A nanobody against a PqqD family protein, one substitution at a time

The target was a PqqD family protein from Siccirubricoccus: MSCPTGHYSQMPGLRLRPVRELGVCVVFAPAEARLFRLNAQSWLALELCRGGTTAAALRKAWREVVTSDDAEERLRVALDLLLANRLLHHEPAPAEAPMTAAS

The starting binder was a nanobody (VHH): QVQLVESGGGSVQAGGSLRLSCAASGYTEPIQFMAWFRQAPGKGDERVAVITTTVGMTNYADSVKGRFTISQDNAKNTVYLQMNSLKPEDTALYYCASRGAGRYADGKYNWGQGTQVTVSS

In silico complex, binder last:
Amino acid sequence: MSCPTGHYSQMPGLRLRPVRELGVCVVFAPAEARLFRLNAQSWLALELCRGGTTAAALRKAWREVVTSDDAEERLRVALDLLLANRLLHHEPAPAEAPMTAAS
Amino acid sequence: QVQLVESGGGSVQAGGSLRLSCAASGYTEPIQFMAWFRQAPGKGDERVAVITTTVGMTNYADSVKGRFTISQDNAKNTVYLQMNSLKPEDTALYYCASRGAGRYADGKYNWGQGTQVTVSS
Repeated sequence: MSCPTGHYSQMPGLRLRPVRELGVCVVFAPAEARLFRLNAQSWLALELCRGGTTAAALRKAWREVVTSDDAEERLRVALDLLLANRLLHHEPAPAEAPMTAAS
Repeated sequence: QVQLVESGGGSVQAGGSLRLSCAASGYTEPIQFMAWFRQAPGKGDERVAVITTTVGMTNYADSVKGRFTISQDNAKNTVYLQMNSLKPEDTALYYCASRGAGRYADGKYNWGQGTQVTVSS
């Protein structure tokens, strides 16, 4: 339901070209040598991760303009799409490791 | 220094229209949100409209839905609030605000000084 915790950031080198007449953004990913068309919500999710953000800050910013009952699900769908296409990087929150077992 | 300057306030009869403008300047960091707030006498602040400045997605308070429209002119770094079908209850000091997103968003708005809107019956 909710997006995984941790830190989200745009992959480096993305070039975003809004196409306002169509309500979409064309994204060029140089490392992938690919173009992507993002709908408004996926485009918003990508923009909110500019400069990096925590999952908590991202959810807070998202809910400023996506107020439907399924807002969390819509964010998760957008993030899944962006991660699957390597437009975002997600650094998961560190799990508590049993370091005493190693020392 | 970030500056937000509102204009377009004034007096109008109920049922009338006004258009507010907010010109933003002095930004050194990305702005992700611009908003209009209002404060009526004896009441707390109410956010009436918000827009994401890059994507253009919007949200409105229930009290103004269908009557007010927020819009932007990216070339002028300006947002507008079109207020139609004005009611005496809309009488307030209207002020714009801006906020970054992500780690730049730290939860703080930059605020304008406001422009008065008075709606008489």

The site comprised two helical stretches of the target, one running from A40 to L48 and the other carrying A61, E64 and V65, plus neighboring loops, including R50 to T53. The binder's CDR1 set F33 against target L48 and A61, while CDR2 covered target A40, W43, L44 and V65. Binder R47 and R99 formed salt bridges with target E64, and CDR3 met the target loop at G52. Numbering is sequential along each chain and follows no antibody scheme.

All structures and binding outcomes here were predicted from models, not measured. Each step changed the parent sequence, meaning the best design up to that point.

The A101→L variant kept about the predicted binding strength of the parent sequence. This CDR3 alanine had no lasting contact, and leucine only grazed target R50. Binder T54 left target E47, and binder R103 lost its backbone hydrogen bond to target G52, without evident net cost. Alanine was retained.

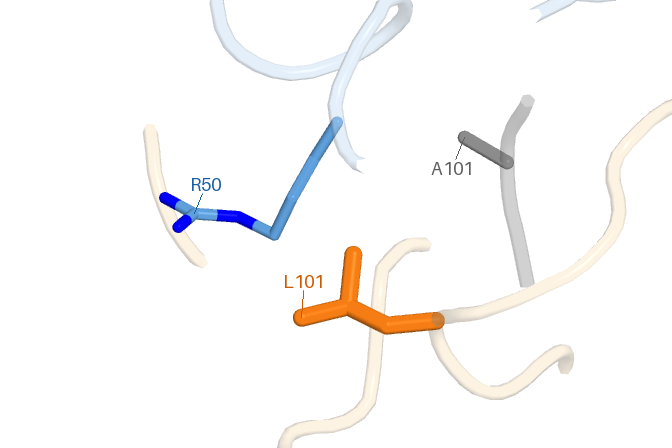
A101→L near target R50, with the old binder overlaid on the new pose, the old side chain gray, the new one orange and the target blue. Dashes in these pictures mark polar contacts in a single prediction; the text follows the consensus of the predictions, so the two can differ.

With F33→D in place, predicted binding fell sharply. The CDR1 phenylalanine had rested on target L48 and A61, whereas the aspartate variant could not be placed reliably. A small, charged group was probably a poor replacement for a ring on this nonpolar patch.

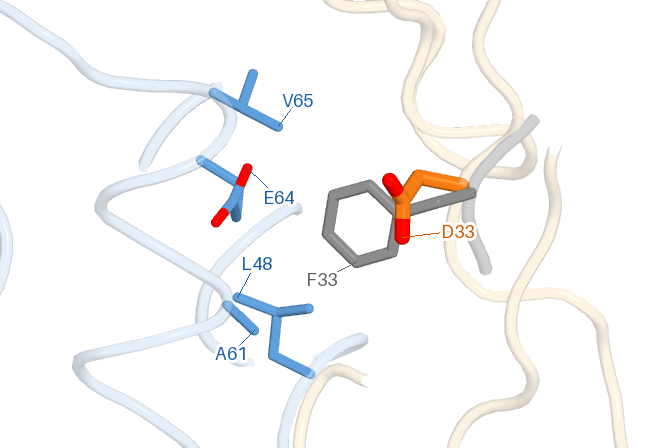
F33→D with target L48, A61, E64 and V65.

Consider V55→L, which was predicted to hurt binding. In CDR2, valine had touched target A40, W43 and L44; leucine lost A40. Binder F33 also came off target L48, and binder T52 off target L44. Despite new hydrogen bonds from binder N59, the longer side chain seemed to disturb the surrounding fit.

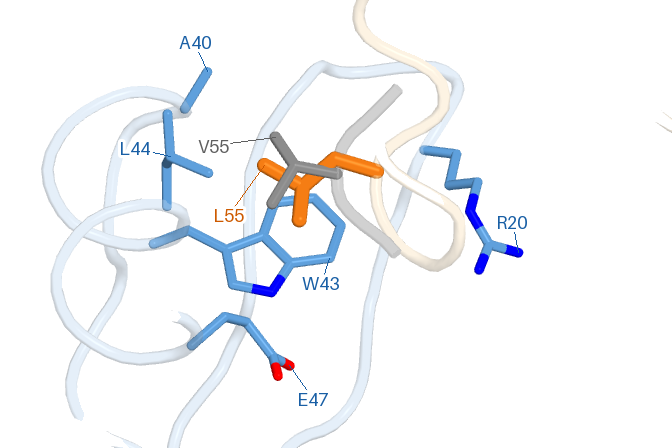
V55→L with target A40, W43 and L44.

The modeled interaction of the Q32→F variant gained strength over the parent sequence. The CDR1 glutamine had only brushed target E47, but phenylalanine lay against target L48 and R50. A flat, nonpolar ring can cover both a leucine and the long stem of an arginine, which likely helped. Binder F33 and V50 also gained contact with target V65. This variant became the parent sequence.

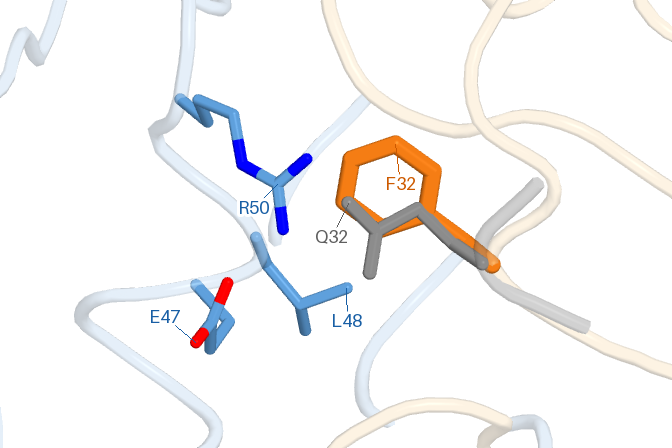
Q32→F with target E47, L48 and R50.

With D106→E in place, computed binding fell. The CDR3 aspartate had no stable partner, and the longer glutamate merely skimmed target T54, A57 and K60, forming no salt bridge with the lysine. Binder F33 and N59 lost their hold on target V65, which may have outweighed the extra reach.

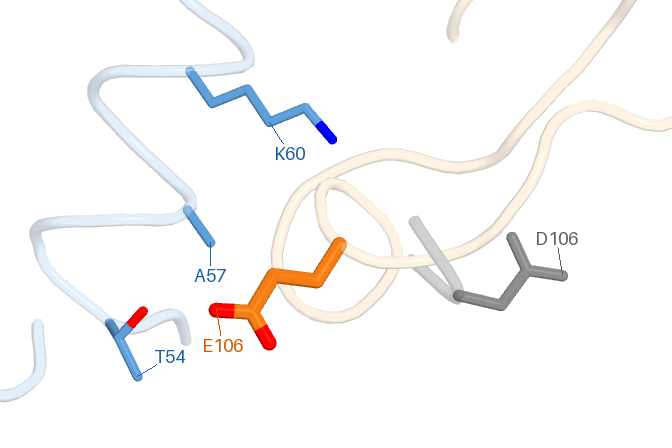
D106→E near target T54, A57 and K60, with the old binder overlaid on the new pose.

The next step, F32→Y, hurt predicted binding. Where phenylalanine had settled on target L48 and R50, tyrosine made only glancing contact with target E47 and R50. Its added hydroxyl is costly to bury without a partner and may have drawn the ring off the leucine.

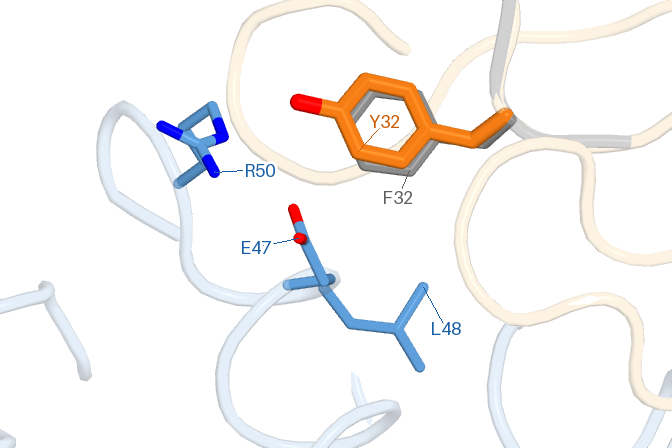
F32→Y with target E47, L48 and R50.

The T52→N variant lost predicted strength against the parent sequence. This CDR2 threonine had touched target L44 and V65, and asparagine kept only L44. A larger, more polar amide probably suited these hydrophobic neighbors poorly, even though binder M57 picked up target V65.

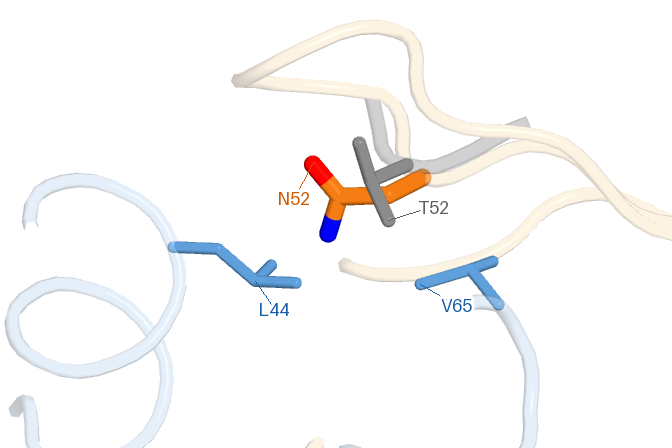
T52→N with target L44 and V65.

With T52→S in place, predicted binding rose. Serine, which lacks threonine's methyl group, touched target L44 and V65 only lightly. Binder M57 reached target V65 and binder Y104 reached target R50, though binder N59 let go of V65. The smaller residue perhaps let its neighbors settle; the M57 contact alone was no explanation, since asparagine had produced it too. S52 joined F32 in the parent sequence.

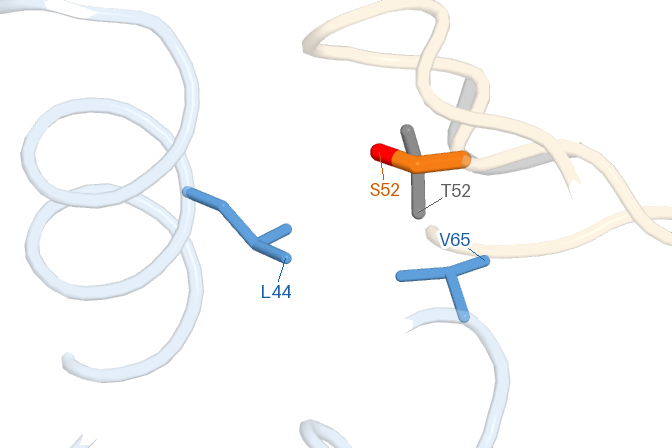
T52→S with target L44 and V65.

Take P30→Q, which left predicted binding essentially unchanged. The CDR1 proline had leaned on target R50, while glutamine found no lasting partner. Binder Y104 lost target R50 and G51, but binder G102 and R103 gained backbone hydrogen bonds to target L48 and R50, respectively. These changes may have canceled out, and proline stayed.

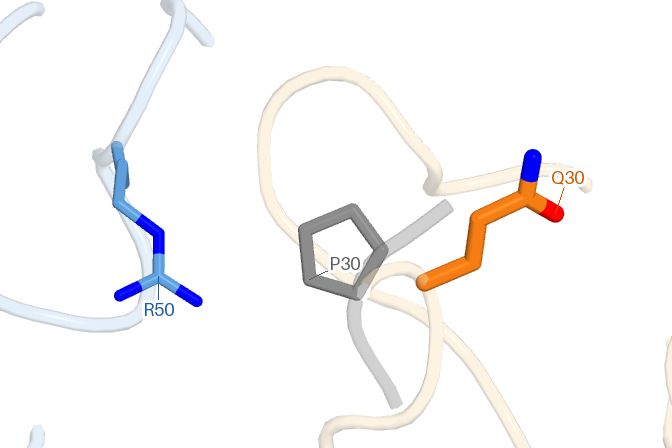
P30→Q with target R50.

The R103→G variant lost a great deal of modeled strength against the parent sequence. The CDR3 arginine had lain against target G51, with its backbone hydrogen-bonded to that of target G52. Glycine bonded to target T53 instead, and binder Y104 left target R50 and G51. Glycine's flexibility probably let CDR3 slip out of alignment with the target loop.

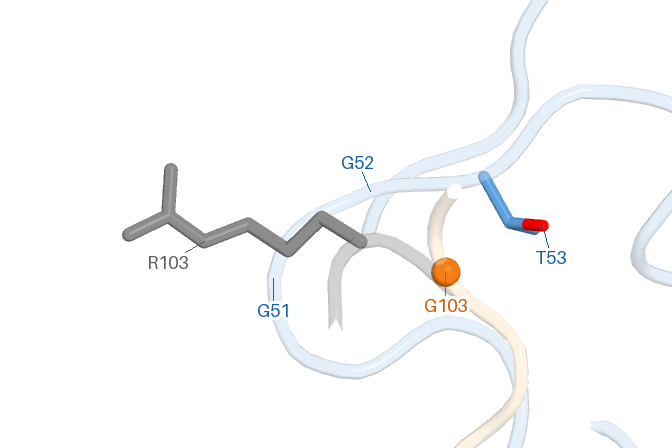
R103→G with target G51, G52 and T53.

With G102→A in place, computed binding fell. This CDR3 glycine had sat just within reach of target L48, G52 and T53. Alanine pressed on L48, but binder R103 lost its backbone bond to target G52, and binder Y104 lost target R50. Even a methyl group appeared to push the loops apart.

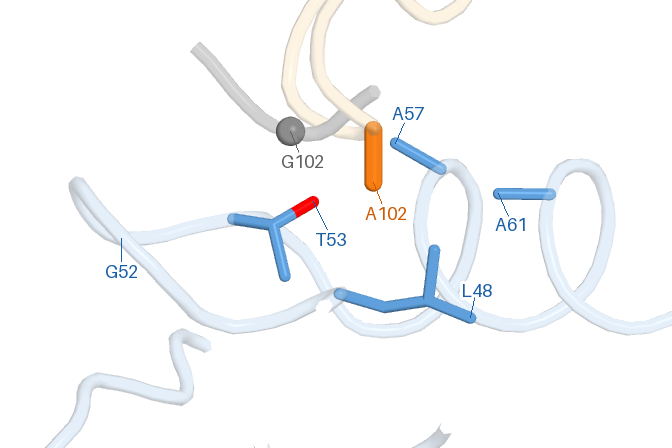
G102→A with target L48, G52 and T53.

At the same position, G102→V hurt predicted binding badly. Valine pressed on target L48 and T53, which glycine had only grazed. Binder R103 lost both target G51 and G52, and binder Y104 again lost target R50. A larger penalty for a larger side chain suggested a shortage of room.

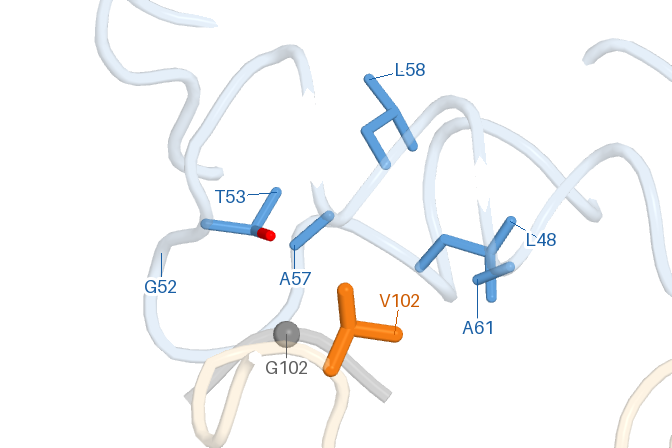
G102→V with target L48, G52 and T53.

The predicted interaction of the F33→L variant was far weaker than that of the parent sequence. By now the phenylalanine spanned target L48, A61, E64 and V65, while leucine reached only E64 and V65. The salt bridge from binder R47 to target E64 also disappeared. Leucine, though hydrophobic, was apparently too small to bridge the helices.

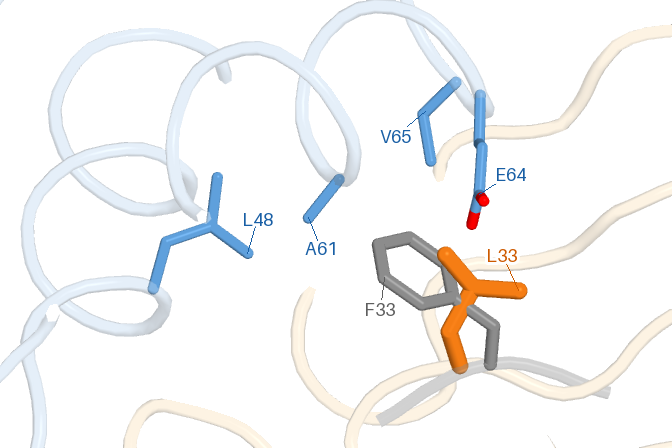
F33→L with target L48, A61, E64 and V65.

With F33→I in place, modeled binding fell steeply. Isoleucine kept target A61 and V65 but missed L48 and E64, and binder R103 and Y104 lost their packing against the target loop. A compact, branched side chain seemed unable to replace the broad ring.

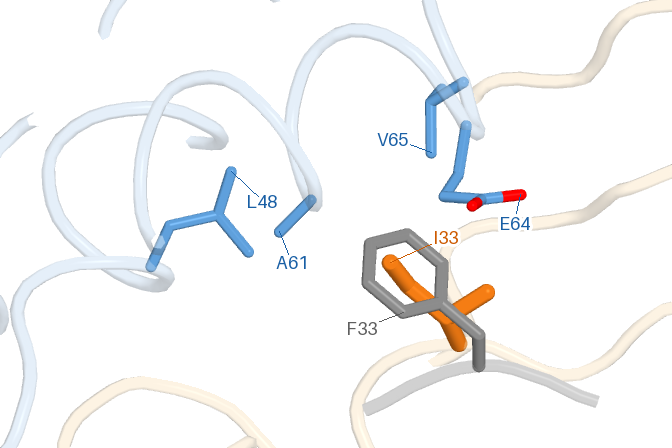
F33→I with target L48, A61, E64 and V65.

Now consider F33→Y, which was predicted to hurt binding severely. Tyrosine kept target A61, E64 and V65 and added a hydrogen bond to the backbone of A61, yet lost target L48. Binder F32 also left target R50, and binder V55 left target A40. Accommodating the hydroxyl probably shifted the fit at a cost that new hydrogen bonding could not repay.

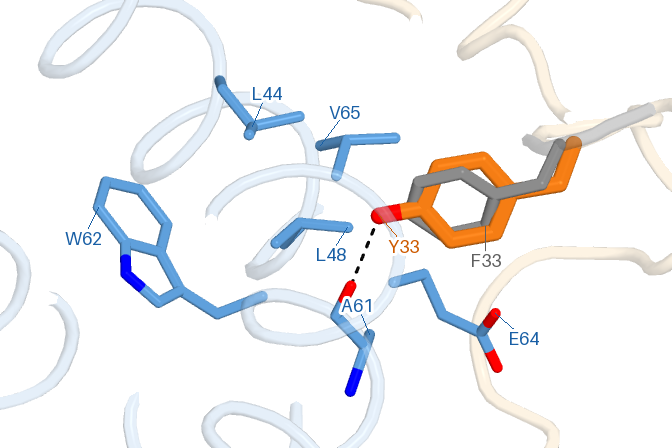
F33→Y with target L48, A61, E64 and V65.

The R103→V variant roughly matched the predicted strength of the parent sequence. Like arginine, valine lay against target G51 and held the backbone bond to target G52. Set beside the glycine result, this suggested that the position needed a side chain for packing and backbone shape, with charge mattering little. The parent sequence kept arginine.

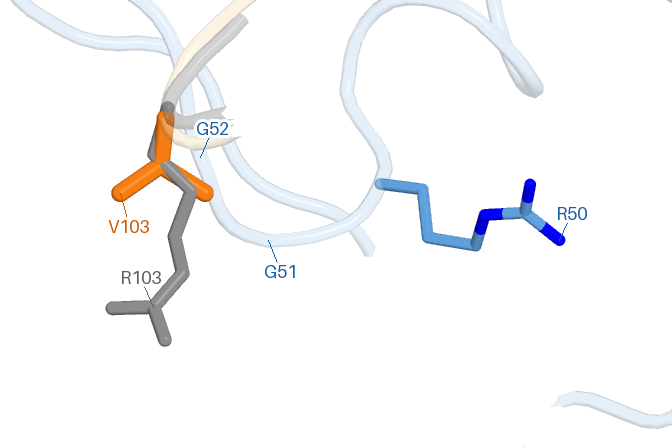
R103→V with target R50, G51 and G52.

With V55→A in place, predicted binding dropped. Alanine still touched target W43 and L44 but gave up valine's contact with target A40. Since leucine had lost A40 too, valine's intermediate size and branched shape seemed to fit this surface best.

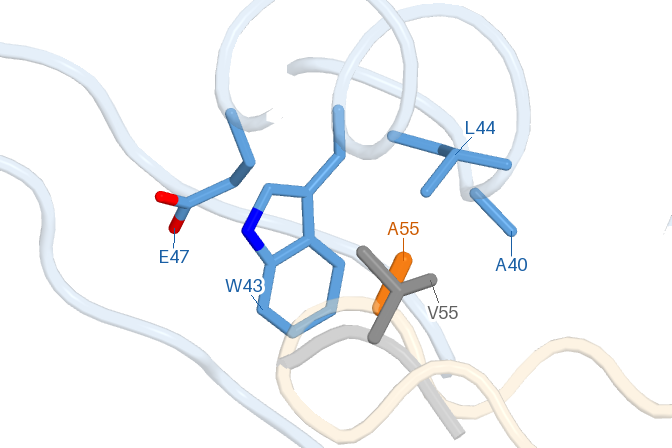
V55→A with target A40, W43 and L44.

The substitution F32→P greatly hurt computed binding. The ring's contacts with target L48 and R50 vanished, proline made no stable ones of its own, and binder Y104 left target R50 and G51. Proline's constrained backbone may also have distorted CDR1.

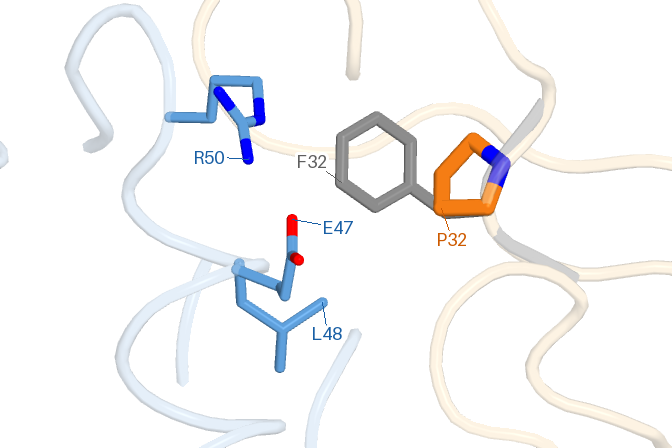
F32→P with target E47, L48 and R50.

The S52→K variant lost much of the parent sequence's predicted strength. Serine had fitted lightly beside target L44 and V65, whereas lysine gave no trustworthy bound arrangement from which to read contacts. A long, charged side chain presumably could not fit this tight, nonpolar space.

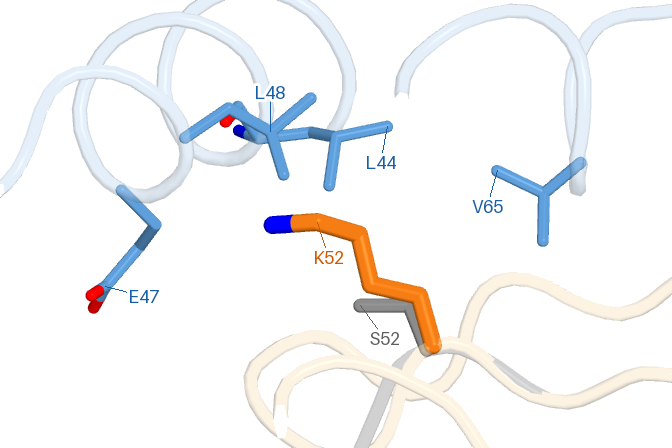
S52→K laid onto the earlier design's pose, with target L44, E47, L48 and V65.

The best design overall carried Q32→F and T52→S and was predicted to bind far better than the starting nanobody, with a confidently modeled interface. Its sequence was: QVQLVESGGGSVQAGGSLRLSCAASGYTEPIFFMAWFRQAPGKGDERVAVISTTVGMTNYADSVKGRFTISQDNAKNTVYLQMNSLKPEDTALYYCASRGAGRYADGKYNWGQGTQVTVSS

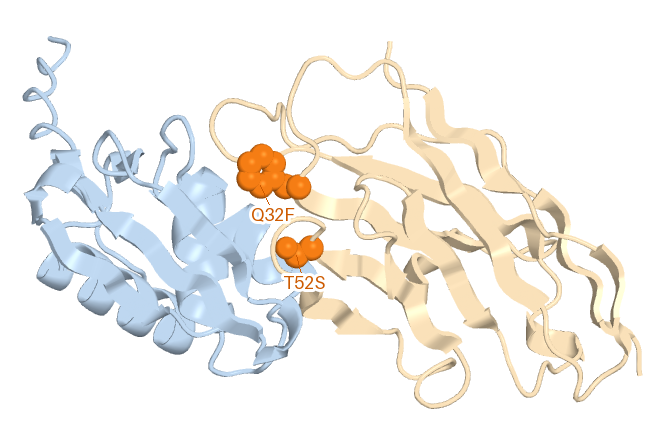
The whole final complex, with the target pale blue, the binder pale orange and the changed side chains, F32 and S52, as orange spheres.

For this target, the predictions favored a binder that covered the nonpolar faces of the helices with closely fitted side chains. Phenylalanine at binder position 33 bridged target L48 to A61, E64 and V65, and another at 32 covered target L48 and R50. In CDR2, they favored a small serine at 52 and valine at 55, with binder M57 alongside on target L44 and V65. In CDR3, they favored glycine at 102 and a residue at 103, arginine or valine, that preserved the fit against target G51 and G52. Binder R47, R99 and Y109 supplied polar partners for target E64, although no substitution tested them.

The predictions argued against charge at binder positions 33 and 52, tyrosine in place of either phenylalanine, aliphatic replacements at 33, proline at 32, added bulk at 52 or 102, resizing 55, lengthening 106 and glycine at 103. A new contact was often a poor trade when it displaced those around it.